Interviewer: An aspartate sits in a loop beside a strand and a helix on our target, the hydrogenase maturation factor HypA from Streptosporangiales. Its sequence is: MHELGIAGAVLRAVERRAAGRRVRRARVRAGALLHISGPALNQAFVSVSDGTVADGAHLDVVIEPARLGCRSCGRTTTSDRMLAICPGCGGTHIDLQSGDGLVLESVQFVEAERKVENEPST

The starting nanobody, numbered sequentially rather than by an antibody scheme, is: QVQLQESGGGLVQAGGSLRLSCAASGGVSGIIAMAWFRQAPGKAREFAAGIRRISGSTDYEDSVKGRFTISRDNAKNTMYLQMNSLKPEDTAVYYCAANFLFSRGRLSDEEDYDYWGKGTQVTVSS

Computed backbone of the complex, before any changes:
Amino acid sequence: MHELGIAGAVLRAVERRAAGRRVRRARVRAGALLHISGPALNQAFVSVSDGTVADGAHLDVVIEPARLGCRSCGRTTTSDRMLAICPGCGGTHIDLQSGDGLVLESVQFVEAERKVENEPST
Amino acid sequence: QVQLQESGGGLVQAGGSLRLSCAASGGVSGIIAMAWFRQAPGKAREFAAGIRRISGSTDYEDSVKGRFTISRDNAKNTMYLQMNSLKPEDTAVYYCAANFLFSRGRLSDEEDYDYWGKGTQVTVSS
Repeated sequence: MHELGIAGAVLRAVERRAAGRRVRRARVRAGALLHISGPALNQAFVSVSDGTVADGAHLDVVIEPARLGCRSCGRTTTSDRMLAICPGCGGTHIDLQSGDGLVLESVQFVEAERKVENEPST
Repeated sequence: QVQLQESGGGLVQAGGSLRLSCAASGGVSGIIAMAWFRQAPGKAREFAAGIRRISGSTDYEDSVKGRFTISRDNAKNTMYLQMNSLKPEDTAVYYCAANFLFSRGRLSDEEDYDYWGKGTQVTVSS
């Protein structure tokens, strides 16, 4: 299943950023053109994260609409699909500005005990 | 699991051309981008060129711009690197890599590539 492989990639990226810390929540921004099911990706993430630092973590999946730029008229259009023709001017030179990526946006860690005030570390 | 197989490397005279291929197989449906990295003897591996699967947008290391062209045949899950005007400093092992997720949205971030081929040698003689 395509979401299981993606969930594995998400987990690896989360683990790199966590550097051994326990993870409470992570957020991914998924371009609409990837056609990722948020619920399916979340379920797959629960499966692959079992027994890891991300065990029990909540995965937020935010689907980002594609942004398309027309070279002819300069308009930007949002869409859930790739367009061949500019809806504003009928031009055929459409650039995909965003909507085909998967990005690990943020990771929240389980809060550690409060540090001694004079500790310099983060 | 994704497997990546490079081909097309070899020995060529300076000024010559080579075309590298990288065939992807296995669980390829999650691939968002593919790239070529290269490692010259005694140097760190560096990004050469990358391409996004859906948009087809590309990025190139400055030293190869205008000489190298990356392309992809999505039906065959194969990426190509056309290398023209080759120089002795292009001598390296060339690695194909596949990406499922971006940390910063950049094709050049080596850490974002989860799957790697074994590499193919390109040698450019003077």

Designer: That aspartate is the target's Asp100. Every structure and outcome here comes from a prediction model, and real binding may differ.

Interviewer: The binder's Phe102, in CDR3, touches target Gly101 and makes backbone hydrogen bonds with Leu102 and Leu104. True or false: tyrosine in place of Phe102 would favor binding.

Designer: False; predicted binding is about unchanged. Tyrosine keeps those contacts and adds target Val103, so the hydroxyl seems tolerated.

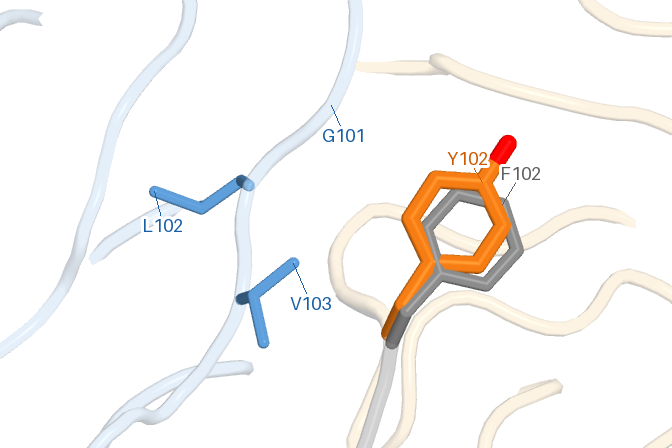
Tyrosine in place of Phe102, near target Gly101, Leu102 and Val103, with the old side chain gray, the new orange and the target's residues blue. In every panel, a dashed line is a polar contact in that particular model; some don't hold up in repeat predictions, and the text doesn't count them.

Interviewer: Our Ser29, in CDR1, grazes target His2. Does leucine in place of Ser29 improve binding, or is it a liability?

Designer: Neither; it's predicted to be neutral. Leucine rests against His2, apparently to little benefit.

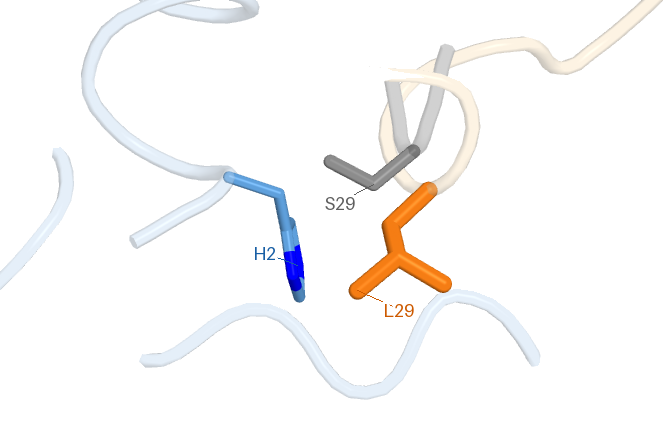
Leucine in place of Ser29, near target His2.

Interviewer: Our Ile54, in CDR2, contacts target Leu33, Leu34 and Asp100. Up, down or flat: how does asparagine in place of Ile54 affect binding?

Designer: Sharply down, in the prediction. Only the Asp100 contact remains. A polar amide is probably a poor partner for the leucines.

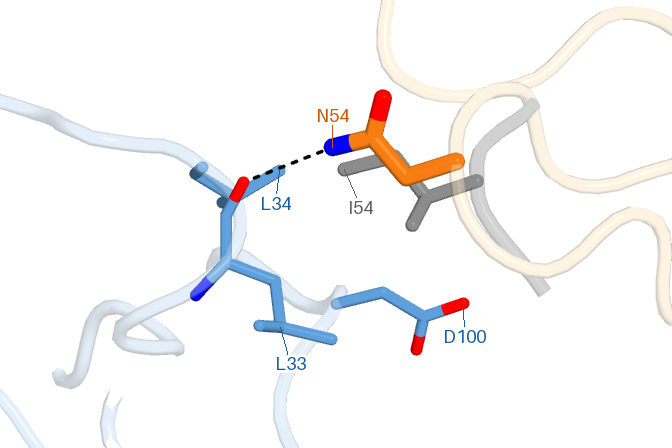
Asparagine in place of Ile54, near target Leu33, Leu34 and Asp100.

Interviewer: Our Gly30 skims target His2 and Ile6, and our Asp112 skims Arg16. With phenylalanine in place of Gly30 and glutamate in place of Asp112, is the design stronger or weaker than the running best?

Designer: Weaker, as modelled. The ring settles against His2 and Ile6, but glutamate finds no lasting partner, and our Arg52 loses its salt bridge to target Asp100. Either mutation could be responsible.

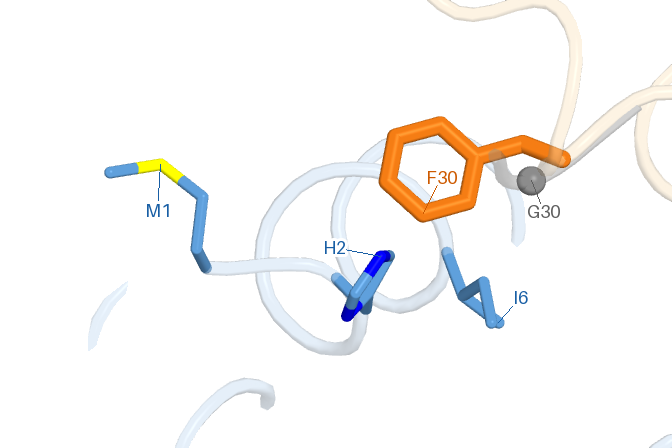
Phenylalanine in place of Gly30, near target Met1, His2 and Ile6.

Interviewer: Our Ser55 touches target Leu96 and hydrogen-bonds to Asp100, including through the backbone. Is phenylalanine in place of Ser55 expected to keep, gain or lose binding?

Designer: Likely to lose a great deal. The model cannot place this binder reliably. A rigid, nonpolar ring may fit badly beside the carboxylate.

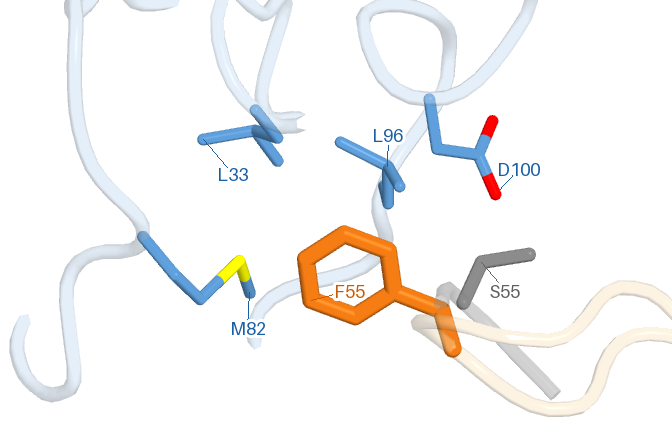
Phenylalanine in place of Ser55, near target Leu33, Met82, Leu96 and Asp100.

Interviewer: Our Tyr115 just brushes target Arg12. Is histidine in place of Tyr115 a gain or a loss, in your view?

Designer: Seemingly neither; a predicted wash. Histidine makes no persistent target contact, suggesting that the original touch matters little.

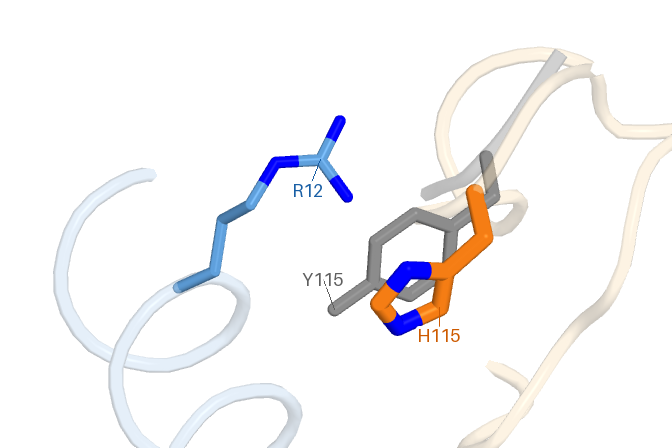
Histidine in place of Tyr115, near target Arg12.

Interviewer: Our Phe102 still lies along the target strand at Leu102 and Leu104. True or false: tryptophan in place of Phe102 would favor binding.

Designer: False; it is predicted to disfavor binding strongly, and the binder's placement becomes uncertain. Since tyrosine fits, the wider double ring may be too bulky for the backbone pairing.

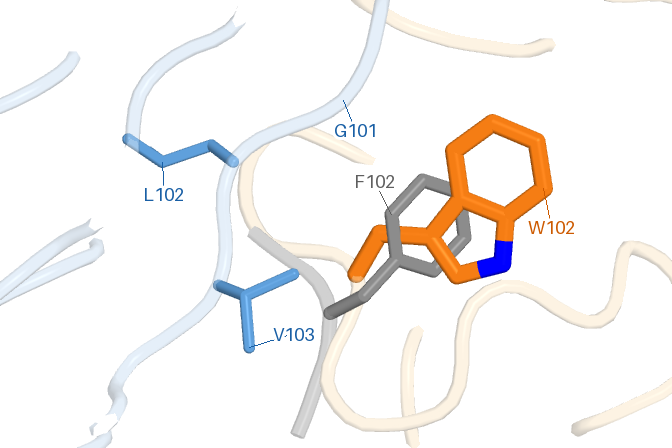
Tryptophan in place of Phe102, near target Gly101, Leu102 and Val103.

Interviewer: Back at our Ser55, which touches target Leu96 and bonds to Asp100, does arginine in place of Ser55 help, or is it a liability?

Designer: It improves predicted binding and becomes the running best. Arginine keeps the Leu96 contact and backbone bond, and forms a salt bridge with Asp100. A flexible, positive side chain plausibly suits that acid. Elsewhere, our Glu111 now touches target Arg16, and our Asp112 forms a salt bridge with it.

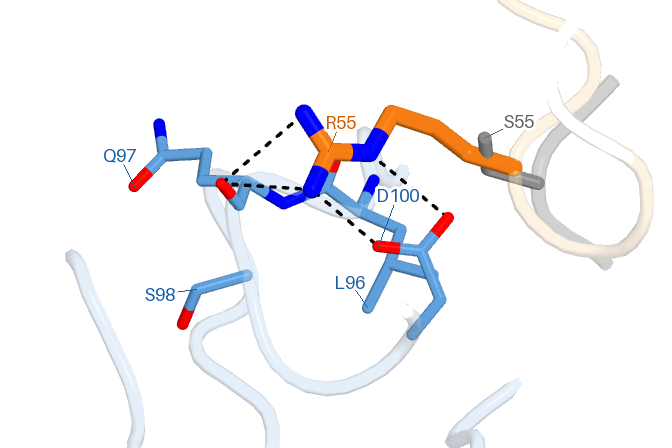
Arginine in place of Ser55, near target Leu96, Gln97, Ser98 and Asp100.

Interviewer: Take that bridge to target Arg16. With glutamine in place of Asp112, does binding go up, down or stay flat?

Designer: Far down, by prediction, with no dependable bound arrangement. Glutamine has no charge to pair with Arg16, which may explain it.

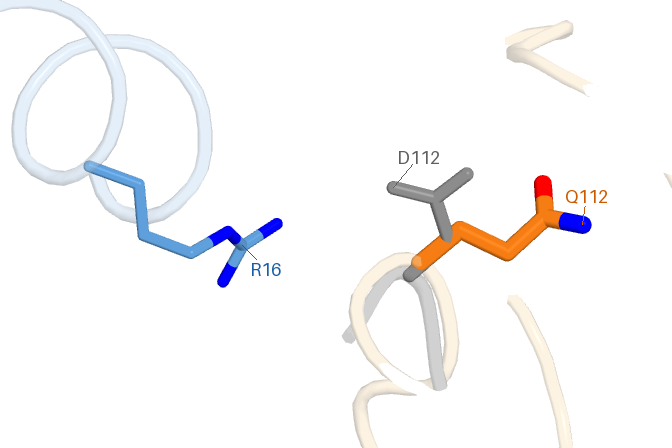
Glutamine in place of Asp112, overlaid on the earlier design's pose near target Arg16.

Interviewer: Our Leu101, in CDR3, contacts target Ala9, Val10 and Leu102. With valine in place of Leu101, is the binder stronger or weaker?

Designer: Predicted stronger, so valine joins Arg55 in the running best. It touches target Ala9, Leu102 and Val103. Valine stays nonpolar and favors strand geometry, which may suit this spot between helix and strand. Our Asp114 also gains a salt bridge to target Arg16, while Arg52 loses its bridge to Asp100.

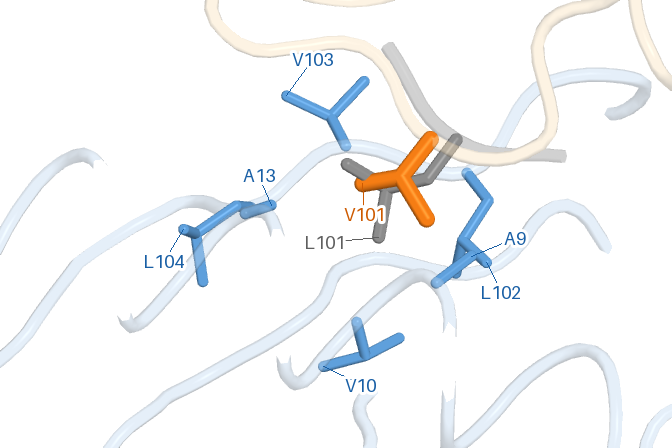
Valine in place of Leu101, near target Ala9, Val10, Ala13, Leu102, Val103 and Leu104.

Interviewer: Our Asp112 now only grazes target Arg16. Should asparagine in place of Asp112 keep, gain or lose binding?

Designer: It is expected to lose heavily. Asparagine holds no target contact, although our Arg52 regains target Asp100 and our Arg55 bonds to Gln97's backbone. The contacts don't explain so large a drop, but both amides fare badly here, suggesting that the charge matters.

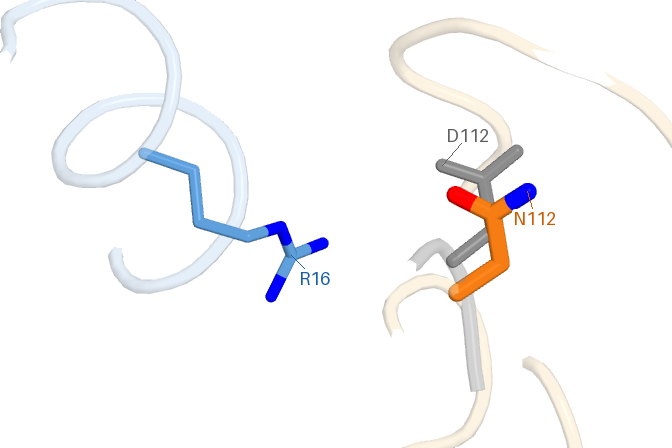
Asparagine in place of Asp112, near target Arg16.

Interviewer: Our Ile54 currently touches target Leu33 and Asp100. Is phenylalanine in place of Ile54 a gain or a loss?

Designer: Seemingly a loss, as computed, even with our Arg52 bridging to Asp100 again. The ring trades Leu33 for Leu34. Given the asparagine result, shape probably matters here as well as hydrophobicity.

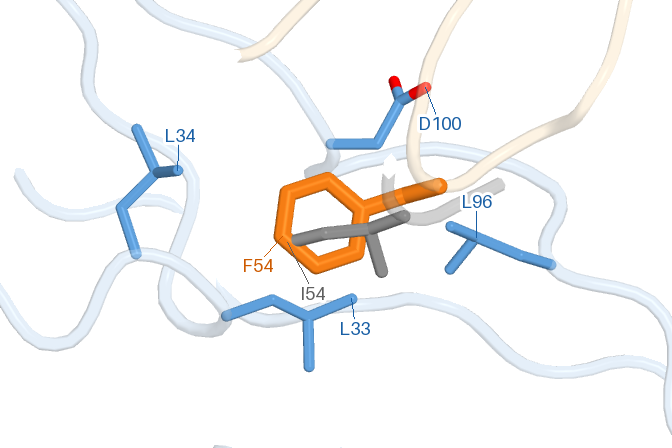
Phenylalanine in place of Ile54, near target Leu33, Leu34, Leu96 and Asp100.

Interviewer: Our Val101 nestles against target Ala9, Leu102 and Val103. True or false: threonine in place of Val101 would favor binding.

Designer: False; predicted binding is far worse. Threonine touches Leu102 and hydrogen-bonds to its backbone, but loses Ala9 and Val103. It is shaped much like valine, so the likely cost is a hydroxyl in nonpolar surroundings.

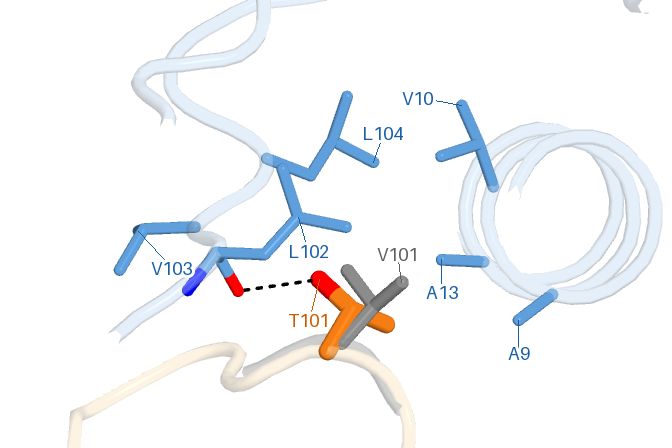
Threonine in place of Val101, near target Ala9, Val10, Ala13, Leu102, Val103 and Leu104.

Interviewer: Our Phe102 retains its backbone bonds to target Leu102 and Leu104. Is isoleucine in place of Phe102 an improvement or a liability?

Designer: A predicted liability. The Leu104 bond disappears, as does our Asp114's bridge to target Arg16, though Arg52 recovers Asp100. A single aromatic ring may position this backbone better than a branched chain does.

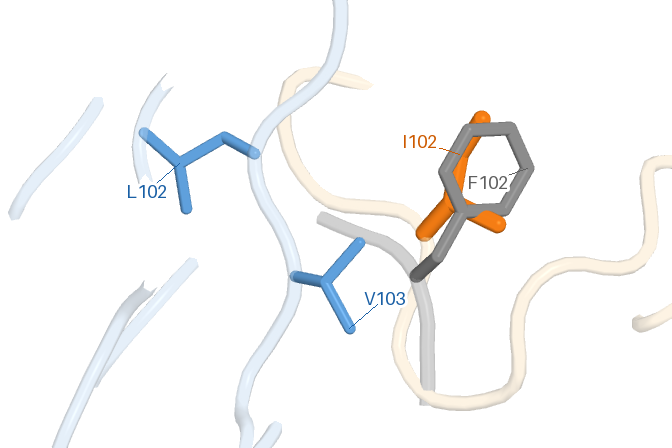
Isoleucine in place of Phe102, near target Leu102 and Val103.

Interviewer: Our Asn99 has no regular target contact, while our Asp114 forms salt bridges with target Arg12 and Arg16. Up, down or flat for leucine in place of Asn99 with serine in place of Asp114?

Designer: Up, in the model, and both enter the running best. Serine hydrogen-bonds to Arg12, and leucine makes no steady contact with the target. The contacts don't explain the gain, and neither mutation can be credited alone.

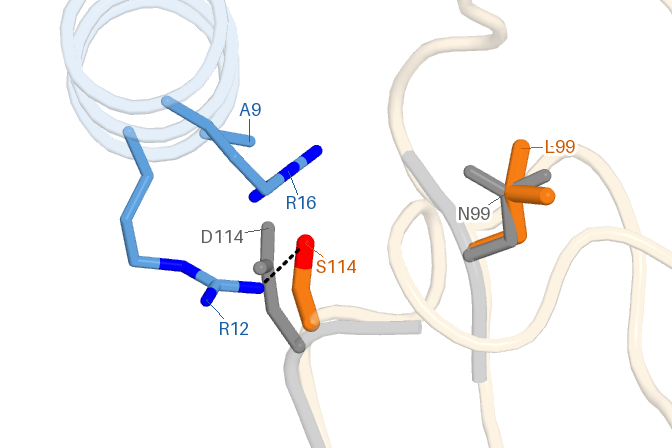
Leucine in place of Asn99 and serine in place of Asp114, near target Ala9, Arg12 and Arg16.

Interviewer: Our Arg55 touches target Leu96 and holds Asp100 by salt bridge and backbone bond. With lysine in place of Arg55, is the design stronger or weaker?

Designer: Neither; it is predicted about on par, so arginine stays. Lysine keeps Leu96 and the backbone bond and adds a bond to Gln97's backbone. Our Arg52 takes over the bridge to Asp100, perhaps compensating.

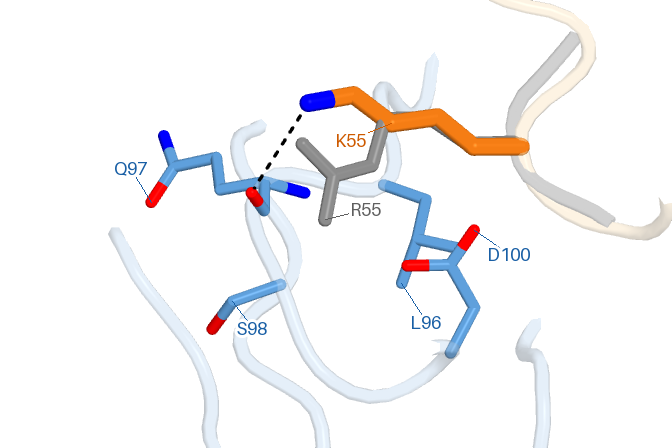
Lysine in place of Arg55, near target Leu96, Gln97, Ser98 and Asp100.

Interviewer: Which design is best overall?

Designer: The one carrying Arg55, Leu99, Val101 and Ser114. It is predicted to bind far better than the start, with a confidently modelled interface: QVQLQESGGGLVQAGGSLRLSCAASGGVSGIIAMAWFRQAPGKAREFAAGIRRIRGSTDYEDSVKGRFTISRDNAKNTMYLQMNSLKPEDTAVYYCAALFVFSRGRLSDEEDYSYWGKGTQVTVSS

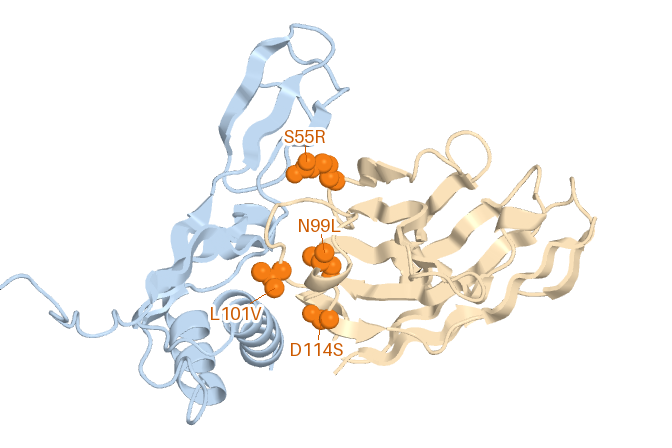
The final complex, with the target pale blue, the binder pale orange and side chains that differ from the start as orange spheres.

Interviewer: What does this target want from a binder?

Designer: The predictions favor a CDR3 that pairs with the target's backbone at Leu102 and Leu104, with phenylalanine or tyrosine at binder position 102, rather than tryptophan or isoleucine. Beside it, our Phe100 covers target Gly5, Ile6 and Ala9, and position 101 wants a compact nonpolar side chain, valine over leucine, with threonine to be avoided.

In CDR2, they favor isoleucine at 54 against target Leu33, over an amide or a ring, and arginine or lysine at 55 near Asp100, where phenylalanine fares badly. Facing target Arg16, they favor keeping our Asp112 and avoiding its neutral replacements, asparagine and glutamine. Serine can serve at 114, at least alongside Leu99, while the mutations tried at 29 and 115 make little difference.